# Fitting a minibinder to the edge of a NUDIX protein

The target was a NUDIX domain-containing protein from the Micrococcaceae. Its binding site combined a strand edge, a neighboring hydrophobic patch and the tail of the chain shown here.

Target sequence: MSNTVTISGDATAIPHSRTVIAVVVEWRGKLALFKRSQRLDHDQGLWHCITGFMEEGASPNQQAAQELQEETGLRTEDLLGFRQGQNVVVIDSQQLPWMIHTFVAISSTRRMTIDWEHDAYRWTSVGRIKRFANRVSWLDSVLSATGYVSDNASPPQLR

The binder was a 63-residue miniprotein with a short strand and three helices.

Starting sequence: QIVLKVPYVLEEFAEVFKAQVKKGNKKVAKQMIDARNKYDNTSDEKKKDKYMLQMVELILKNQ

Here is the predicted structure of the unmutated complex.
Amino acid sequence: MSNTVTISGDATAIPHSRTVIAVVVEWRGKLALFKRSQRLDHDQGLWHCITGFMEEGASPNQQAAQELQEETGLRTEDLLGFRQGQNVVVIDSQQLPWMIHTFVAISSTRRMTIDWEHDAYRWTSVGRIKRFANRVSWLDSVLSATGYVSDNASPPQLR
Amino acid sequence: QIVLKVPYVLEEFAEVFKAQVKKGNKKVAKQMIDARNKYDNTSDEKKKDKYMLQMVELILKNQ
Repeated sequence: MSNTVTISGDATAIPHSRTVIAVVVEWRGKLALFKRSQRLDHDQGLWHCITGFMEEGASPNQQAAQELQEETGLRTEDLLGFRQGQNVVVIDSQQLPWMIHTFVAISSTRRMTIDWEHDAYRWTSVGRIKRFANRVSWLDSVLSATGYVSDNASPPQLR
Repeated sequence: QIVLKVPYVLEEFAEVFKAQVKKGNKKVAKQMIDARNKYDNTSDEKKKDKYMLQMVELILKNQ
């Protein structure tokens, strides 16, 4: 099983760039984790944040807001804040690079309406993320890029 | 999985470039200068992403 960056569904059926968005959802200092649907072709049942491919004609900010609404039901009026984190590059198992635009959405409500791409969601503290052992391999990097987790290791080597 | 924040990509790109110059790989060094210039000189977000990924590909091919 390949842990490909932010792909929901069959990537071979849809042409796409290797640029994606990732949104961390916060409510009152807790983070939402979303369990990827068992119907997906990869990373089934793994916990992650909200993700989506960049589409033509949208900025990263616009794409992130659109994916958030589609996958959680949260609209702009439901948010107390919406900010960009650091961009990161992820190298997949085929040695291909992916650009990740990271975001934080600060929700005014804990209630969300998840779509077909997820089976469940949980609100958890940052310190309890490690208890979700079945989480997507690059989730922690998104948490670091958005300021929820400190970098306490040397930069990884590319070689 | 390797995950890099963008400033770290730029640092690694500079290190790989220096290595190519030291080895006398003029063609690769020119490819890397051209890629960096495209990245530095665009304000369009989609093009900037594209050029960053091209820089990473050059790192991976030449390390």

Initially, the binder's strand paired with target V89 and I91, its third helix lay across target P97, W98 and M99, and several side chains met L158 and R159 in the target's tail.

All structures and binding effects here were computed, not measured. At each step, a script applied mutations to the best design so far, called the baseline. Only improvements were carried forward.

## The polar rim and the hydrophobic patch

Step 1, E12Q+E45D, gave a variant predicted to bind about as well as the baseline. In the first helix, binder Q12 still touched target L158 but lacked the glutamate's salt bridge to target R159. In the third, the shorter D45 still reached target P60. That salt bridge appeared dispensable in this setting.

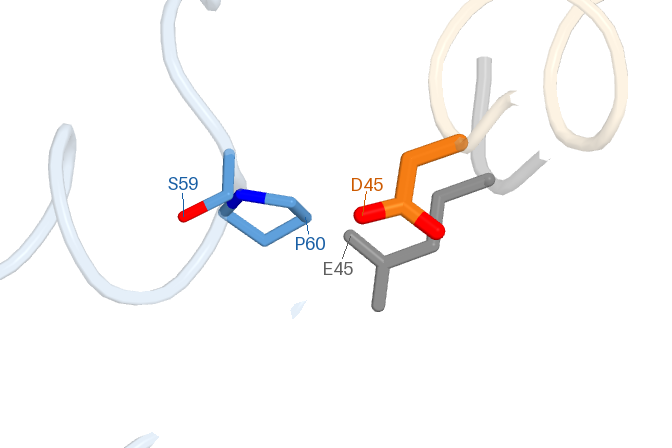
E45D beside target S59 and P60, with the old side chain gray, the new one orange and target residues blue. Each close-up shows one of several predicted models, with close polar atoms joined by dashes; the text follows the consensus of the predictions, so the two can differ.

In step 2, I2T+D49W sent predicted binding sharply down. Binder I2 had paired backbones with target I91 and touched target L158, while binder D49 had rested on target M99 and hydrogen-bonded to target H101. The variant had no reliable placement. Threonine offers less hydrophobic surface, and bulky tryptophan cannot accept a hydrogen bond as aspartate does, so either could have hurt.

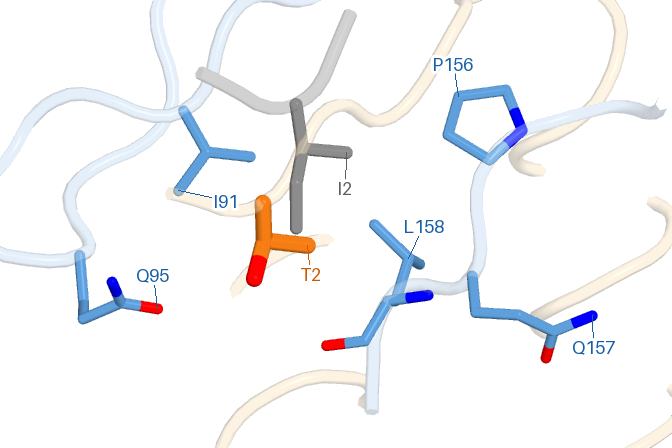
I2T laid onto the earlier pose, near target I91, Q157 and L158.

Step 3, A19E+L53F+Q63N, was predicted to tighten binding and became the baseline. Binder A19, in the first helix, had made no steady contact, whereas E19 formed a salt bridge with target R159. In the third helix, F53 kept the leucine's contacts with target P97, W98 and M99 but left R18 and V89. The binder's terminal N63 retained a hydrogen bond to the backbone of target L158. Both the new charge pair and an aromatic ring on a hydrophobic patch plausibly helped, though neither was tested alone.

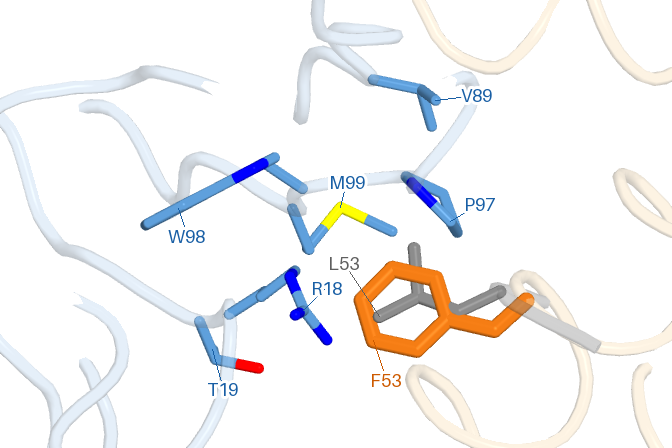
L53F among target R18, V89, P97, W98 and M99.

## Around the strand edge

For step 4, Q1L+V3L+K5L, the computed verdict was strongly destabilizing for binding. Binder Q1 had hydrogen-bonded to target S137, and binder V3 had sat against target V90 and S141. Binder K5 had made polar contacts with target Q86, S144 and D151. Leucine side chains cannot supply those polar interactions, which may explain why no convincing complex emerged.

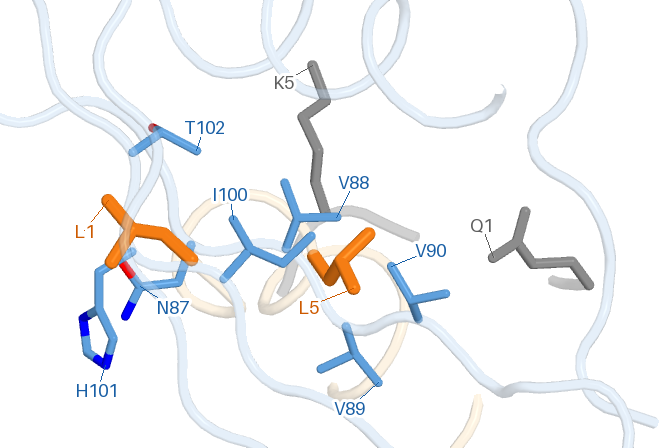
K5L and Q1L laid onto the earlier pose, near target N87, V88, V89 and V90.

Step 5, M52L+V56A, made a far worse predicted binder than the baseline. In the third helix, M52 had spanned target V89 and M99, while V56 had only grazed target V89, I91 and P97. The variant's placement was uncertain. Shortening both side chains may have left that helix face poorly filled.

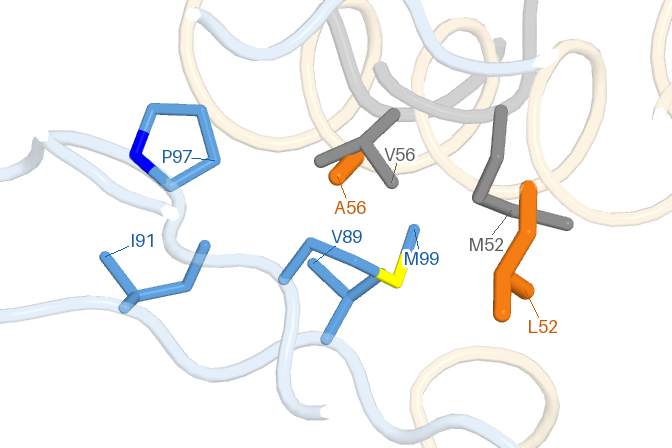
M52L and V56A facing target V89, I91, P97 and M99.

With V6Y+Y8I+V16Q in step 6, modelled binding fell steeply. Along the first helix, V6 had touched target N87 and M99, Y8 had hydrogen-bonded to target D151, and V16 had leaned on target R159. Tyrosine may have crowded position 6, but without a dependable pose the cause stayed open.

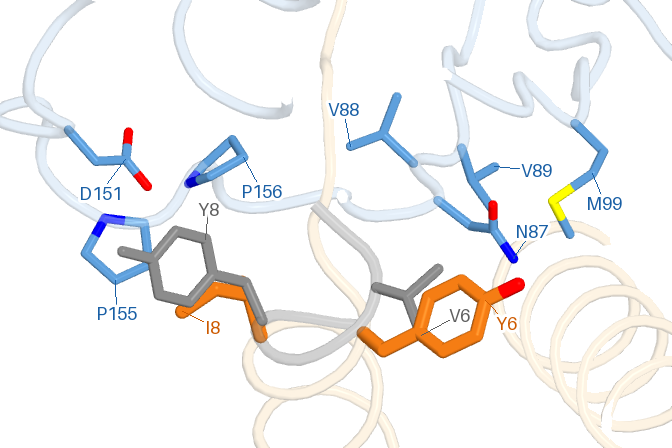
V6Y and Y8I near target N87, M99, D151 and P155.

Step 7, V3T+V56P, was expected to leave binding much weaker. Threonine put a hydroxyl where binder V3 had met target V90 and S141. Proline, which lacks the backbone hydrogen needed for helical bonding, landed inside the third helix. A distorted helix could explain the lack of a settled pose, though the mutations were not separated.

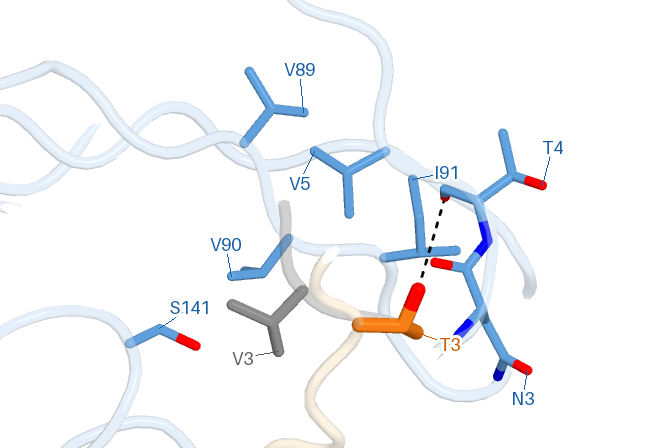
V3T near target V89, V90, I91 and S141.

Step 8, K5P+Y8Q, was computed to stabilize binding and became the baseline. Binder K5 gave up hydrogen bonds to target Q86 and S144 and a salt bridge to target D151, while binder Y8 lost its own bond to that aspartate. P5 merely brushed target Q86, N87 and V88, and Q8 skimmed target P155 and P156. These contacts did not explain the gain. Proline may have stiffened the junction between the binder's strand and first helix.

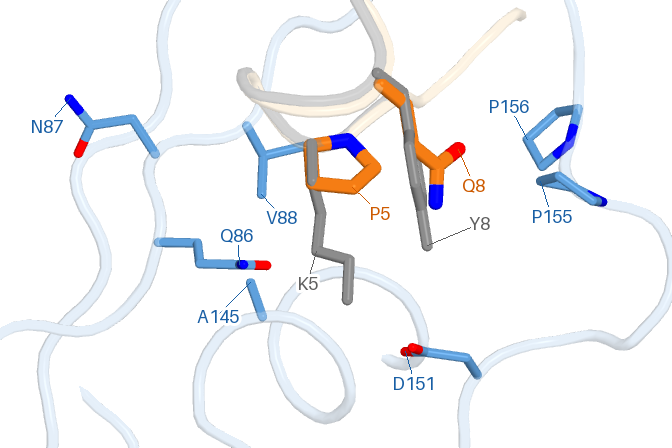
K5P and Y8Q near target Q86, V88, D151 and P155.

The step 9 variant, I2F+L4E, was a much poorer predicted binder. Both strand positions kept their backbone hydrogen bonds to target I91 and V89, but their side chains lost target L158. The pose shifted, and binder Q1 and V3 lost contacts too. Backbone pairing was apparently insufficient, and charged glutamate was probably a poor substitute for leucine beside target P156 and L158.

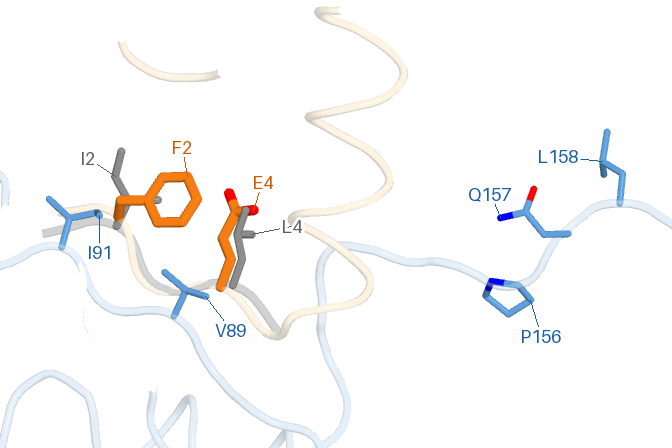
I2F and L4E beside target V89, I91, P156 and L158.

## The helical face

Applying Q8Y+D49V in step 10 lowered predicted binding greatly. The restored binder Y8 hardly reached target D151. Binder V49 still lay on target M99 but could not reproduce the aspartate's hydrogen bond to target H101, and binder N63 lost its bond to the target's tail. Losing these polar links was a plausible cause.

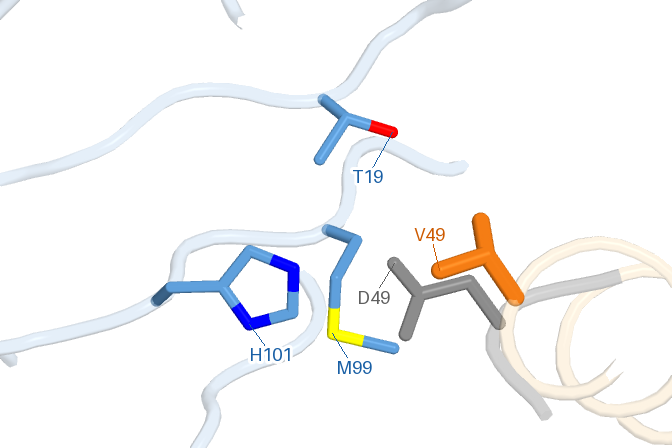
D49V near target T19, M99 and H101.

Step 11, E12T+V56M, left the modelled binder holding far less tightly. Binder M56 packed against target V89, I91 and P97, which valine had only grazed. However, T12 lost the glutamate's contact with target Q157, binder V16 and E19 let go of target R159, and binder V6 left target M99. Extra bulk on one helix may have displaced the other, although the shorter T12 could also have loosened the tail.

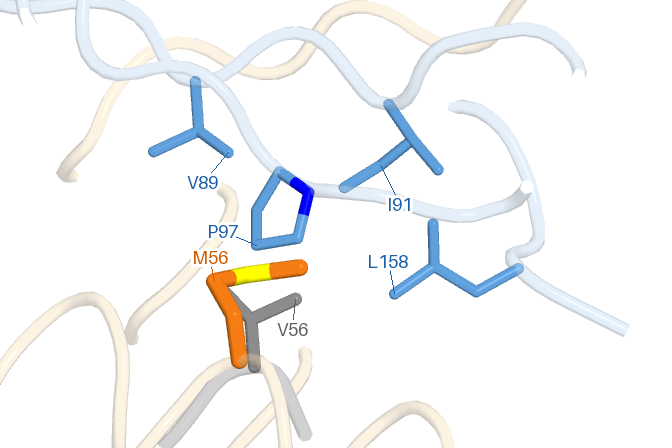
V56M among target V89, I91, P97 and L158.

For step 12, P5N+V16L+F53V, the prediction was a large destabilization of binding. Binder N5 gained a hydrogen bond to target Q86, and L16 kept the contact with target R159. Binder V53, however, reached only target P97, losing W98 and M99. Valine was probably too small to cover the patch as phenylalanine had, though removing the proline may also have mattered.

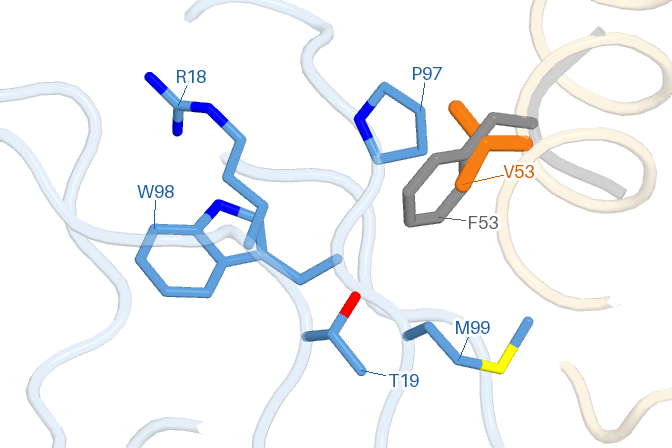
F53V facing target P97, W98 and M99.

## The strand junction and the target's tail

With P5I+A29V in step 13, predicted binding went down. Binder I5 picked up target A145, while position 29, in the second helix, remained without a steady target contact. Elsewhere, binder E12 gained a salt bridge to target R159 and binder M52 left target V89. This mixed exchange offered no clear explanation.

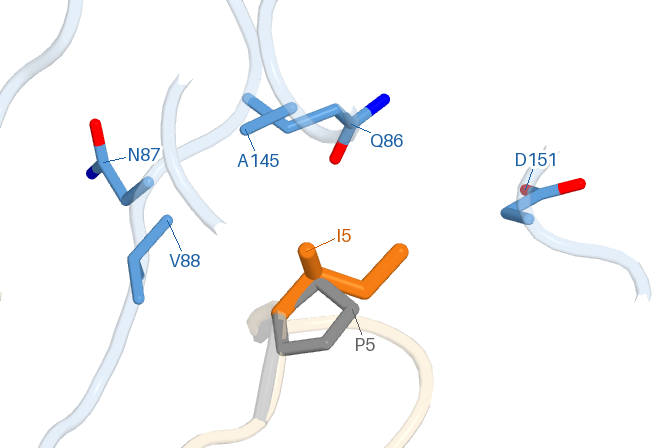
P5I near target Q86, V88 and A145.

Step 14, P5T+N63Q, was expected to loosen binding. Like proline, binder T5 only skimmed target Q86, N87 and V88. Binder Q63 touched target L158 and R159 but lacked the asparagine's hydrogen bond, and binder E12 and V16 lost contacts with the tail. A more flexible junction or a looser hold on the tail could have been responsible.

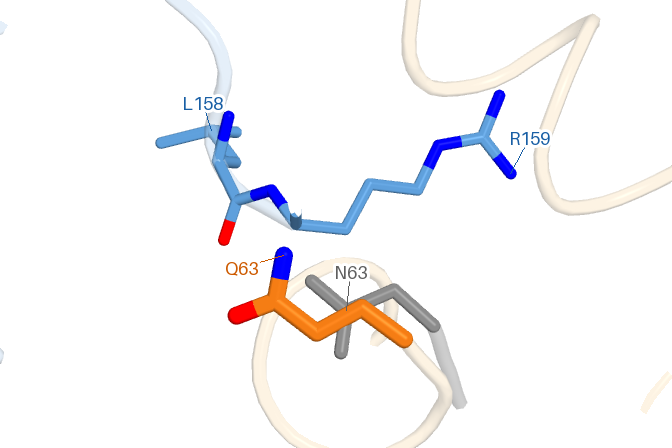
N63Q beside target L158 and R159.

Step 15, M52I+N63Q, came out roughly neutral for computed binding. Binder I52 kept target M99 but lost V89, and this time binder Q63 preserved the hydrogen bond to the backbone of target L158. Glutamine therefore seemed tolerable here, pointing to P5T as the likelier problem in the previous step.

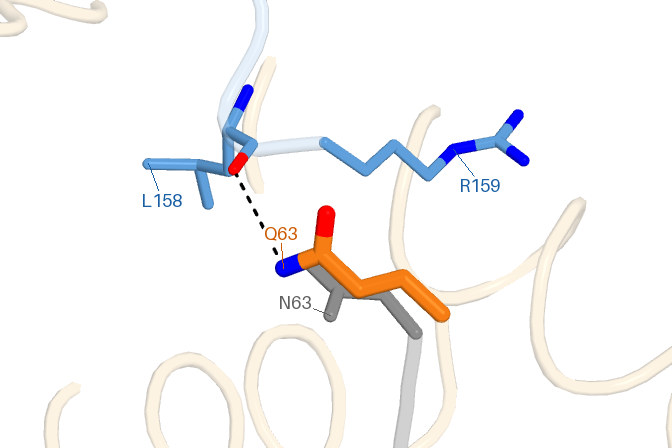
N63Q with target L158 and R159.

Step 16, P7S+I33A, produced a better predicted binder and became the baseline. Near the start of the first helix, P7 had scarcely met target Q86, whereas S7 hydrogen-bonded to it through both backbone and side chain. Binder P5 also settled against that glutamine, although binder N63 lost its bond to target L158. Position 33, in the second helix, had no steady target contact before or after. Serine, with its hydroxyl and free backbone NH, was the likelier contributor, but it was not tested alone.

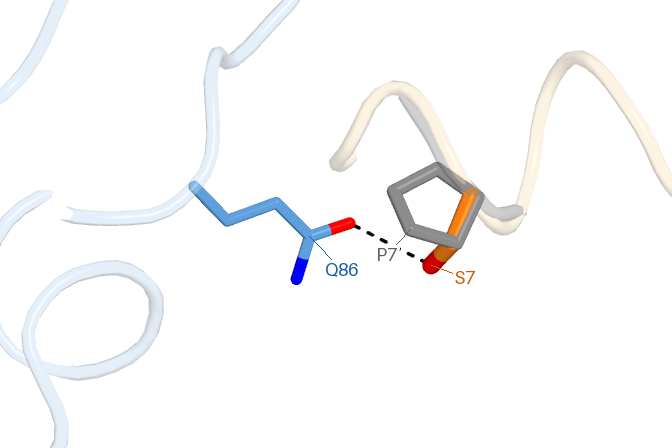
P7S beside target Q86.

## Packing along the strand and third helix

After V3I+M52I in step 17, predicted binding stayed about flat. Binder I3 kept target V90 and traded S141 for W138, while binder I52 again held target M99 without V89. Both positions seemed able to accept this conservative hydrophobic swap.

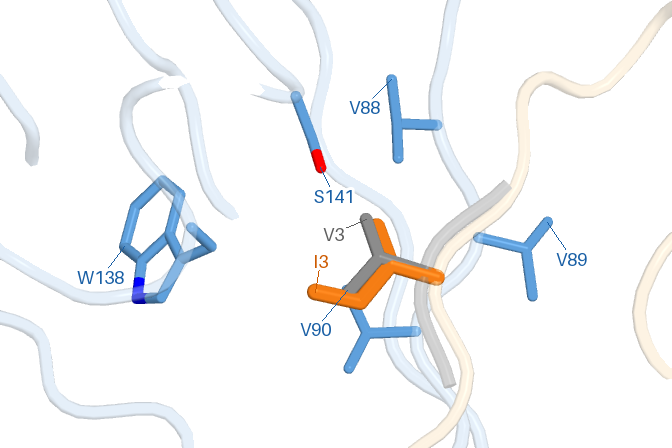
V3I near target V90, W138 and S141.

Step 18, E19W+E45V+I59N, was predicted to leave binding weaker. Binder W19 lost the salt bridge to target R159 and found no steady replacement. Binder V45 still touched target P60, and binder N59 still met target L158, but now with a polar side chain. Binder V9, E12 and V56 also lost tail contacts, suggesting a broadly weakened grip there.

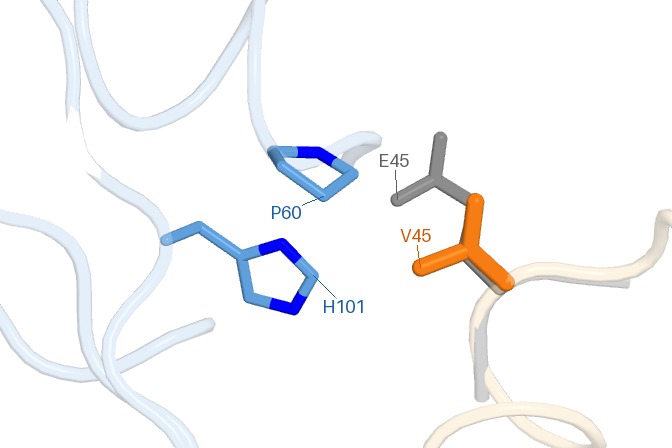
E45V near target P60 and H101.

For step 19, D49V+I59V, the computed verdict was destabilizing for binding. The two binder valines retained contact with target M99 and L158, respectively, but the hydrogen bond to target H101 vanished, as did those between binder S7 and target Q86. The result again suggested a role for the aspartate without isolating it.

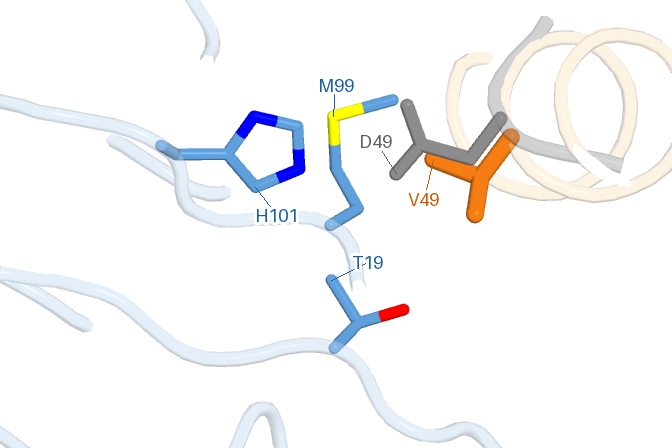
D49V beside target T19, M99 and H101.

## What this target wants

The best design came from step 16 and carried K5P+P7S+Y8Q+A19E+I33A+L53F+Q63N. It was predicted to bind far better than the starting design, with a confidently modelled interface.

Final sequence: QIVLPVSQVLEEFAEVFKEQVKKGNKKVAKQMADARNKYDNTSDEKKKDKYMFQMVELILKNN

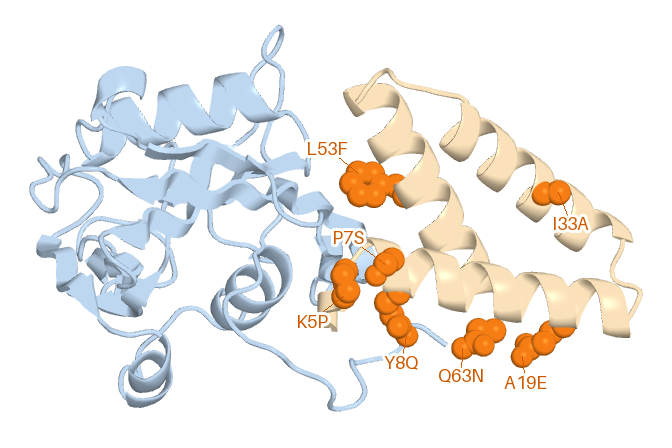
The final complex, with the target pale blue, the binder pale orange and side chains that differ from the start as orange spheres.

The predictions favored a binder whose backbone paired with target N87, V89 and I91, supported by aliphatic side chains at binder positions 2, 3, 4 and 6. Where strand became helix, they favored proline at 5 and a serine at 7 that could hydrogen-bond to target Q86.

On the third helix, the preferred designs had an aromatic ring at 53 over target P97, W98 and M99, methionine or isoleucine at 52, and aspartate at 49 for target H101. They surrounded target L158 with hydrophobic binder residues L4, V9, V56, I59 and L60, and met target R159 with binder E12, V16, E19 and N63.

Because mutations always came in groups, the cautions remained inferences. The predictions argued against putting charged or polar residues into the cluster around target L158, replacing binder D49 with a hydrophobic residue, shrinking binder F53 to valine, or swapping binder V56 for a smaller, longer or helix-breaking residue.